# Fitting a helical minibinder to a YugN-like protein

A protein surface that mixes exposed aromatic rings with charged side chains poses a double problem. A binder has to cover the rings with nonpolar surface while giving partners to the polar groups it shields from water. The target here, a YugN-like family protein from Thermobacillus, offers such a site across its strands and adjoining loops.

Target sequence: MIIEQSGLNGMTSDLAHLDESAEKLGFVRWQWEYNRATYDLKLEDRSNGDEYFLRISTRAVEGKLESPDAILSIESVYIGKATFPHGLDYESPIPEPILNTAKQRLNELKTLLS

Starting binder, 87 residues: GKKVTLEDIRDWLMLIYFYIVDLPKEEKEEAIDEMLEFIYELNLLESVKRLFKKLLKFVLKTSDKEKVFKRIRKTYLEIAEEIKKNQ

The predicted pose of the binder on its target:
Amino acid sequence: MIIEQSGLNGMTSDLAHLDESAEKLGFVRWQWEYNRATYDLKLEDRSNGDEYFLRISTRAVEGKLESPDAILSIESVYIGKATFPHGLDYESPIPEPILNTAKQRLNELKTLLS
Amino acid sequence: GKKVTLEDIRDWLMLIYFYIVDLPKEEKEEAIDEMLEFIYELNLLESVKRLFKKLLKFVLKTSDKEKVFKRIRKTYLEIAEEIKKNQ
């Protein structure tokens, strides 16, 4: 599920500040290529134990991810259901409490990056 | 049919990090067996399957999340190169 109205798309930050802000909120950063990073936050539905990953996709628009001064732009925000060991399911509905929690964390991140 | 993508590979590597590394030994062994059984039934290069197996053997021996995180990234790059070579 893509979260189209997150308020984060197109925002920029240097890598050091984005890492600090995201880590404060519990995100784990993955660097897969020279110029792409994904920030992941695990969310649990305590009613049934299902788990979801809130994912923020970023791209370096200046510099490289080896430098804390690199400038990252947020490209998309999306959420998927963990289906171990098969992968993430992006098509199944997201429970309203999980979606509300995700949106709250995105607002907190937006504030930290502002 | 469905072709395995690099995004699928990244998702599986992330599930290893989030769901296997911190498990107690007996649960970790079971989760690793389940992941390997799933991976080995996929239409993947044998070299890619072996890279996953090597990673999961490493994960069985350690709960140091920083070491596993670095090893996962290295494994991803090796898998991506293997897939690229065979296209």

All structures and outcomes below are model predictions, not experimental measurements. Each round makes one or more substitutions in the working design, the best binder so far, and is compared with it.

## Round 1: F69K

Binder F69, in helix 4, lies against target R29 and W30. With lysine here, the design is predicted to bind much more tightly, and it becomes the working design. K69 keeps the W30 contact and adds a hydrogen bond to the backbone of target R29. Lysine probably suits this spot because its carbon chain can cover the ring while its amino group reaches a backbone carbonyl.

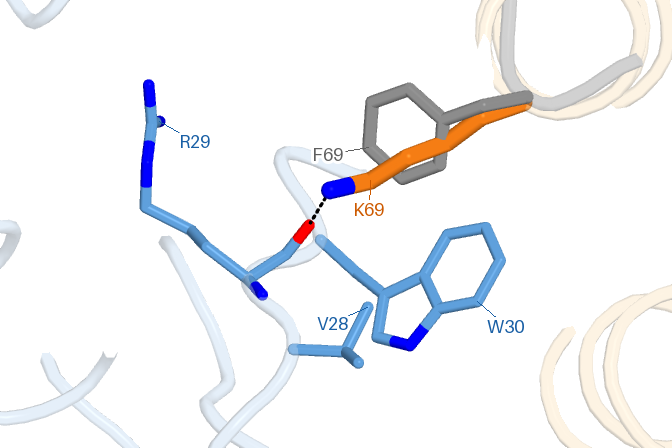
F69K beside target V28, R29 and W30, with the old side chain gray, the new one orange and target residues blue. Dashes in these pictures mark polar contacts in a single prediction; the discussion ignores those that don't recur across predictions.

## Round 2: K69V

Valine replaces the lysine that touches target W30 and bonds to the R29 backbone. Predicted binding weakens, so K69 stays. V69 still meets W30 but, like phenylalanine, has no side-chain donor, which suggests that the hydrogen bond is what sets lysine apart.

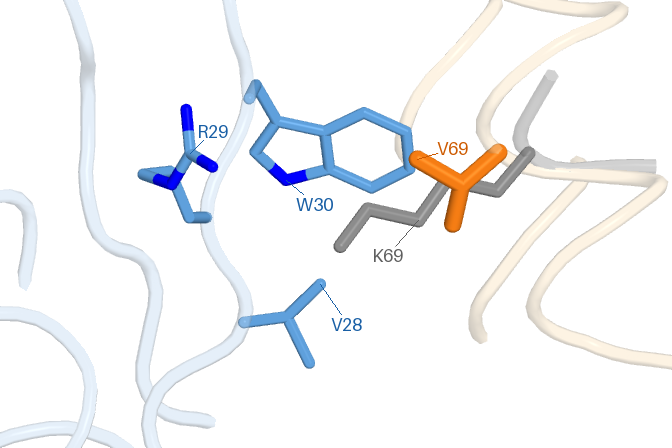
K69V with target V28, R29 and W30.

## Round 3: K67E

Binder K67, also in helix 4, makes no lasting contact with the target. Reversing its charge leaves the design about as likely to bind, by the model, and K67 is retained. E67 finds no partner either, which probably explains the indifference.

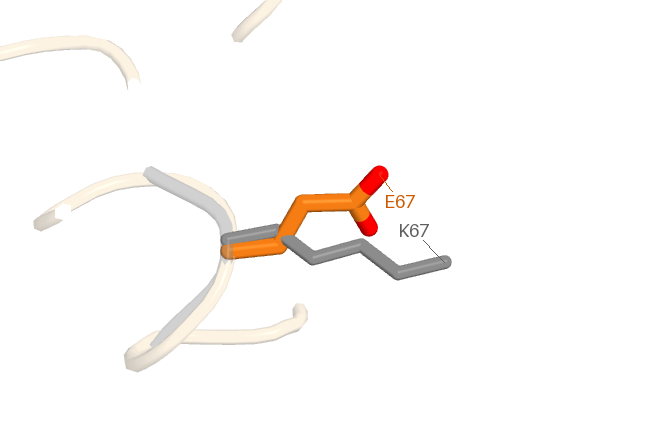
K67E, with no target residue near enough to draw.

## Round 4: Y17W

In helix 1, binder Y17 rests against target V28 and W30. The tryptophan variant is predicted to bind more tightly and is carried forward. W17 has the same partners, and its larger ring may cover them more fully. Nearby, binder M14 gains target D40 and binder F18 gains target W30, while binder L15 loses target P85.

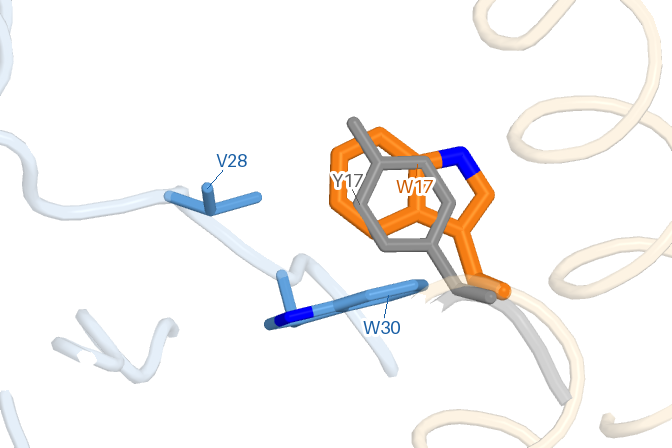
Y17W with target V28 and W30.

## Round 5: F38L

Binder F38 reaches from helix 2 to the target loop around P85 and H86. Leucine makes the design far less likely to bind, by the model, and is dropped. L38 still touches both residues. Binder E34 loses target F84 and binder F18 gains target K42, but these shifts do not explain so large a decline.

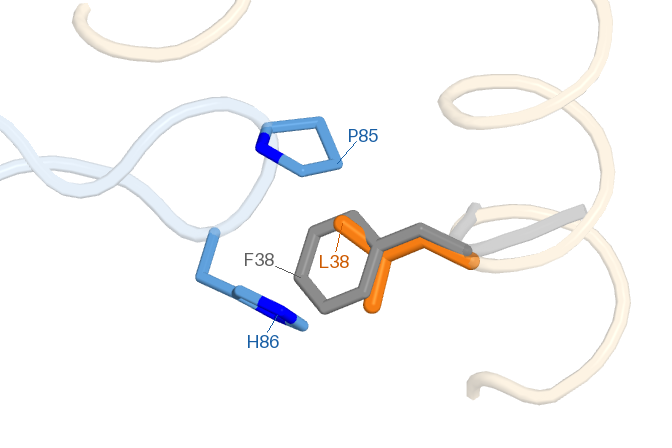
F38L with target P85 and H86.

## Round 6: F18Q

The ring of binder F18, in helix 1, meets target V28, W30 and F53. Predicted binding is essentially unchanged with glutamine, and the working design keeps F18. Q18 retains only F53, so the ring's other contacts appear dispensable. Binder E7 also loses a salt bridge to target R55, while binder L15 regains target P85.

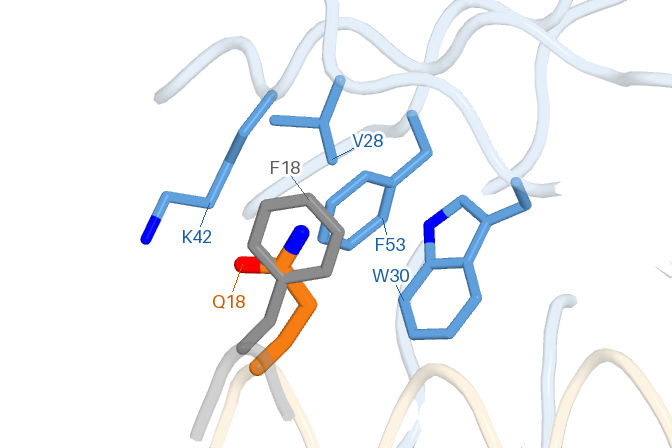
F18Q among target V28, W30, K42 and F53.

## Round 7: R10V/D11R/F38L

Binder R10 lies on target W32 and forms a salt bridge with E33. Binder D11 pairs with target R55, touches L88 and hydrogen-bonds to Y90, while binder F38 covers target P85 and H86. The variant is far less likely to bind, by the model, and is discarded.

The model cannot place it reliably, so its contacts are unknown. Removing salt-bridge partners and putting arginine near target R55 could be costly, but F38L alone already causes a large decline.

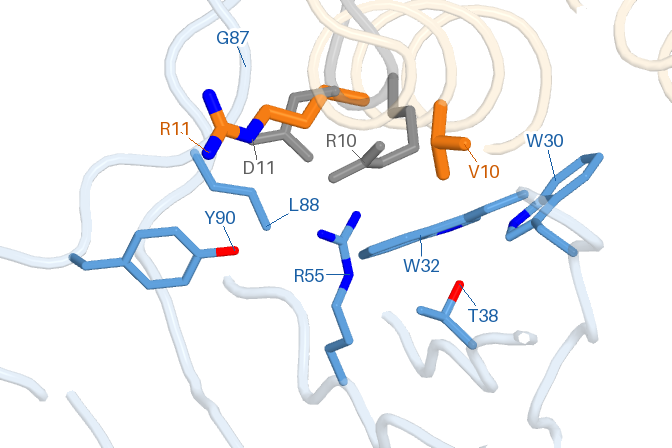
R10V and D11R near target W32, R55, L88 and Y90.

## Round 8: F38Y

This substitution adds a hydroxyl to the binder ring facing target P85 and H86. The design is predicted to bind about as tightly as before, and F38 remains. Y38 keeps both contacts, as one might expect from its similar shape. Binder W12 gains a hydrogen bond to the target P85 backbone, without evident benefit.

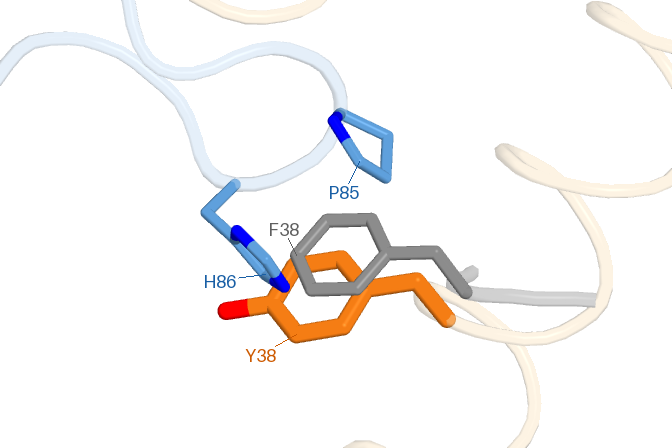
F38Y with target P85 and H86.

## Round 9: W17L/A31L/K69M

Binder W17 covers target V28 and W30, binder A31 in helix 2 grazes target F84, and binder K69 touches target W30 and bonds to the R29 backbone. Together the substitutions are predicted to weaken binding greatly, and none is kept.

L31 makes fuller contact with target F84, but L17 reaches only W30 and M69 merely brushes R29. Undoing the gains of rounds 1 and 4 is a plausible cause, though the individual effects cannot be separated.

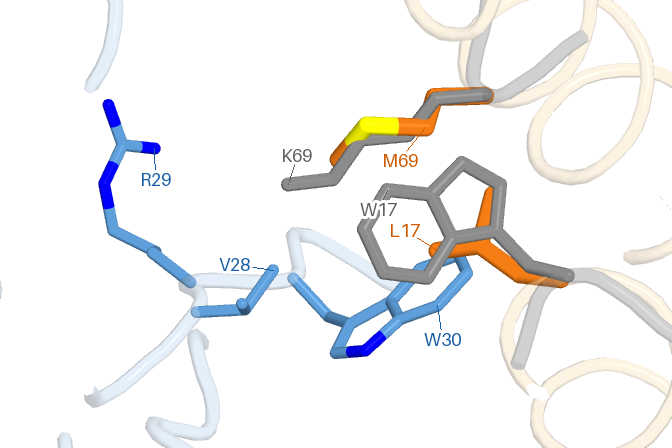
W17L and K69M with target V28, R29 and W30.

## Round 10: W12L

Binder W12, in helix 1, donates a hydrogen bond to the backbone of target H86. With leucine the design is no more or less likely to bind, by the model, so W12 stays for now. L12 simply leans against H86. The lost bond may be worth little, or nonpolar contact may compensate.

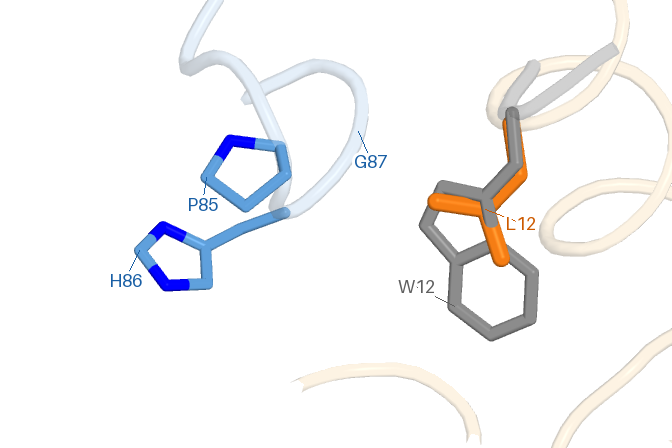
W12L with target P85, H86 and G87.

## Round 11: M14A/L15Y/F18Y

All of these positions lie in helix 1. Binder M14 sits among target W30, D40, F53 and L88, binder L15 meets target F84 and G87, and binder F18 meets target V28, W30 and F53. This combination is predicted to bind more weakly and is set aside.

A14 retains only target W30, and Y15 only F84. Y18 touches target W30 and F53 and hydrogen-bonds to W30. A gap left by methionine may outweigh the new bond, but no substitution is isolated here.

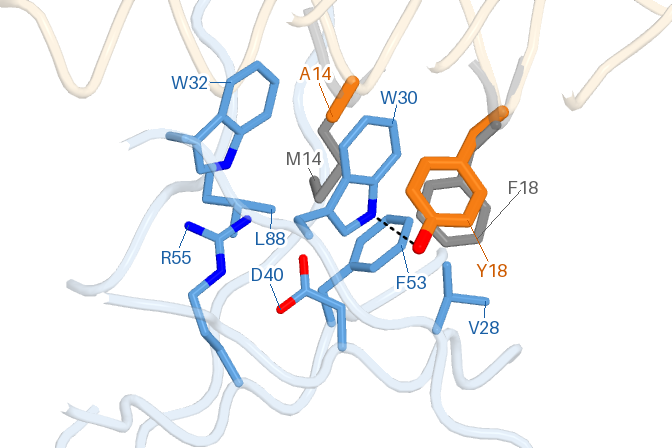
M14A and F18Y among target V28, W30, D40, F53 and L88.

## Round 12: M14A/F38Y/I72L

Along with M14, nestled among target W30, D40, F53 and L88, and F38 at target P85 and H86, this round changes binder I72, which spans target W30 and W32 from helix 4. Predicted binding becomes much weaker, and the working design stands.

A14 only skims the target, L72 loses W32, and Y38 keeps its loop contacts. Since F38Y alone is neutral, poorer packing at position 14, position 72 or both is the likelier cause.

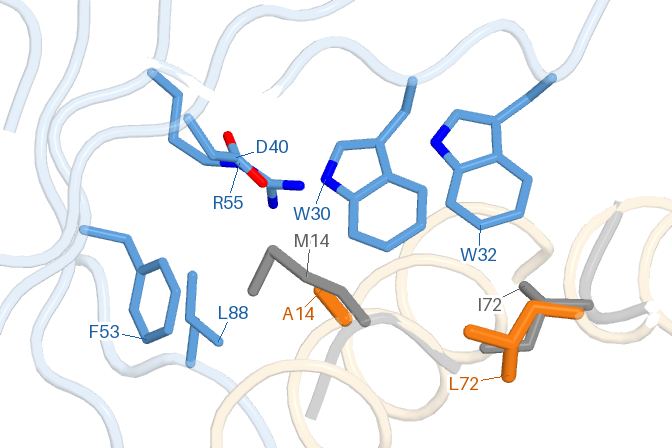
M14A and I72L with target W30, W32, D40, F53 and L88.

## Round 13: W12L/F18Y/L60Y

Binder W12 bonds to the target H86 backbone, and binder F18 touches target V28, W30 and F53. Binder L60, in helix 3, has no persistent target contact. The variant is more likely to bind, by the model, and all three substitutions enter the working design.

L12 lightly brushes the target loop, Y18 retains only F53, and Y60 remains off the interface. Binder L15 and A31 gain contact with target P85 and F84, respectively, while other contacts fade. These changes offer no clear explanation, and no single substitution can take the credit.

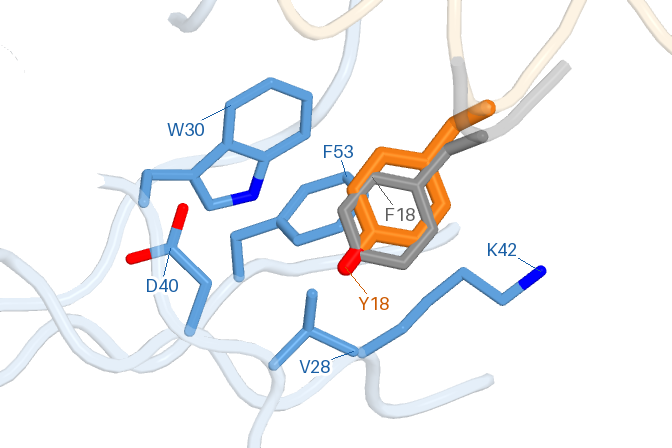
F18Y among target V28, W30, D40, K42 and F53.

## Round 14: M14Y

Binder M14 now contacts target W30, F53 and L88. Tyrosine is predicted to bind more weakly, so methionine stays. Y14 touches target W30 and D40 but loses F53 and L88, and binder E7 loses its bonds to target R55 and Y78. A rigid ring probably fits this space less well than a flexible chain.

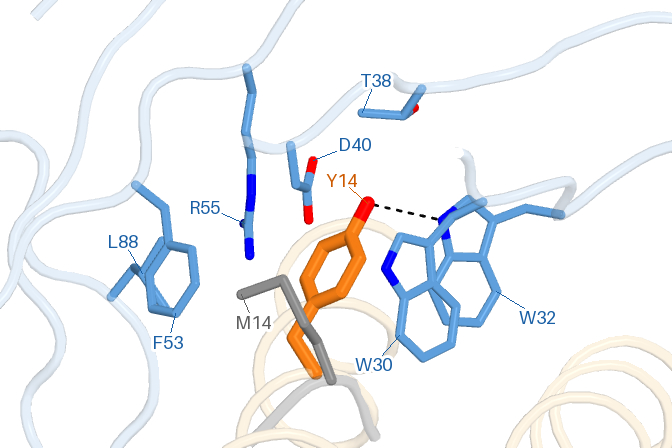
M14Y among target W30, D40, F53, R55 and L88.

## Round 15: M14R/F38L/Y76Q

Binder M14 touches target W30, F53 and L88, and binder F38 touches target P85 and H86. Binder Y76, in helix 4, lies along target W32 and E33 and hydrogen-bonds to E33. By the model, the resulting design is much less likely to bind, and it goes no further.

No dependable arrangement of the complex emerges. Burying arginine among nonpolar groups could hurt, as could removing the tyrosine ring, but F38L again confounds the reading.

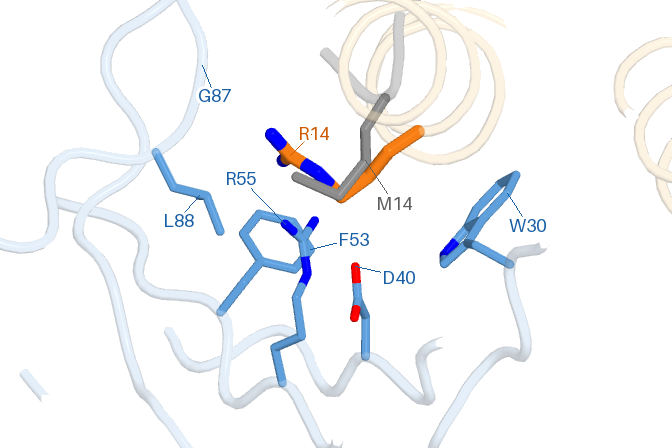
M14R near target W30, D40, F53, R55 and L88.

## Round 16: F38S

Small, polar serine replaces the binder ring at target P85 and H86. The predicted strength of binding hardly moves, and F38 is kept. S38 touches P85 and hydrogen-bonds to H86, perhaps making up for the lost surface. A ring therefore seems optional here, and size alone cannot explain why leucine fares poorly.

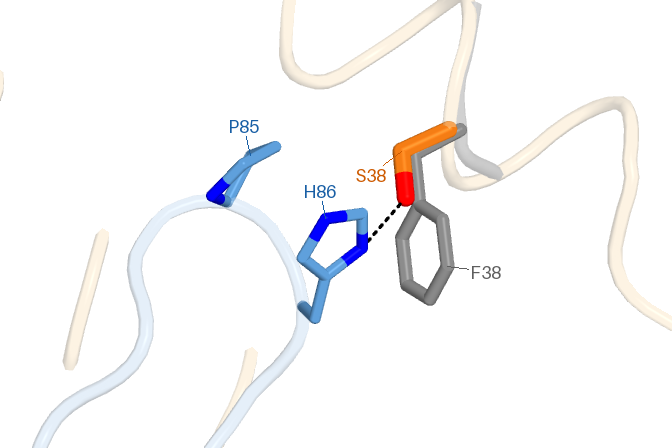
F38S with target P85 and H86.

## Round 17: I72E

Binder I72 bridges the rings of target W30 and W32. With glutamate, the design is predicted to bind far more weakly, so isoleucine remains. E72 touches only W30, and the salt bridge from binder E7 to target R55 disappears. The likely penalty is a carboxylate partly shielded from water with no compensating partner.

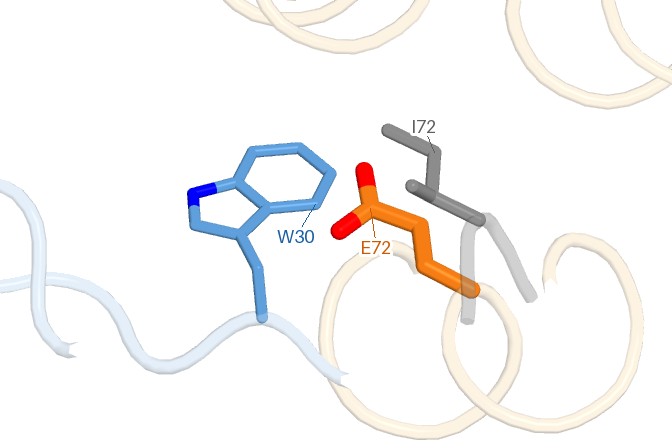
I72E beside target W30, with the old binder superimposed on the new pose.

## Round 18: E7R/R73K/Y76Q

Binder E7, in helix 1, pairs with target R55 and hydrogen-bonds to Y78. In helix 4, binder R73 touches target Q31 and bonds to its backbone, while binder Y76 engages target W32 and E33. The substitutions leave the design far less likely to bind, by the model, and are not adopted.

R7 lies against target Y78 and Y90 without a salt bridge, K73 shifts to target W30, and Q76 touches target W32 and bonds to the E33 backbone. Binder K69 loses its backbone bond, and binder R10 approaches the like-charged target R55. The damage may well be shared across this polar network.

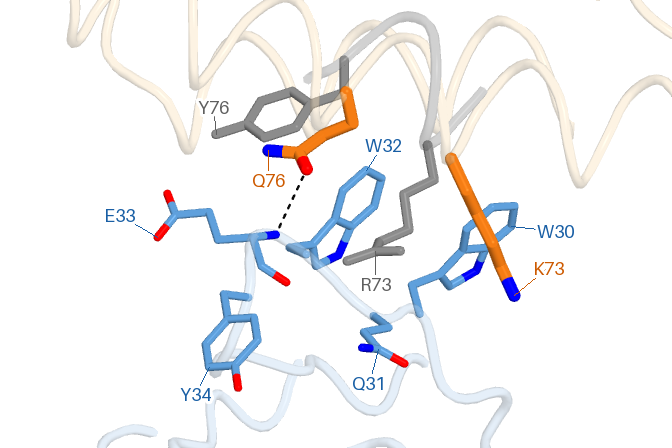
R73K and Y76Q with target W30, Q31, W32, E33 and Y34.

## What this target wants from a binder

The best design overall comes from round 13 and carries W12L/Y17W/F18Y/L60Y/F69K. It is predicted to bind much more tightly than the starting binder, and the model is confident in its interface.

Final sequence: GKKVTLEDIRDLLMLIWYYIVDLPKEEKEEAIDEMLEFIYELNLLESVKRLFKKLLKFVYKTSDKEKVKKRIRKTYLEIAEEIKKNQ

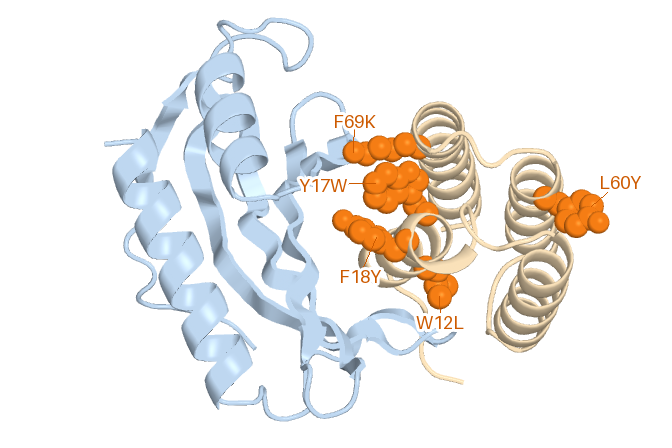
The final complex, with the target pale blue, the binder pale orange and side chains that differ from the start shown as orange spheres.

The predictions favor close nonpolar coverage of target W30 and its neighbors: flexible methionine at binder position 14, tryptophan at 17 and isoleucine at 72. At 69 they favor lysine, which touches the ring and also bonds to the target backbone.

Around this center, acidic binder E7 and D11 face target R55, binder R10 and Y76 engage target W32 and E33, and binder R73 bonds to the target Q31 backbone. These are changed only in groups, so their individual worth is uncertain. Binder L15, Y19, I20 and M35 cover target F84, with Y19 also bonding to target E51, though none is tested alone.

Binder positions 12, 18 and 67 appear more forgiving, and 38 accepts phenylalanine, tyrosine or serine. The predictions disfavor leucine at 38, tyrosine at 14, glutamate at 72 and a nonpolar side chain at 69. Less directly, they caution against shrinking M14 or bringing positive charge toward target R55.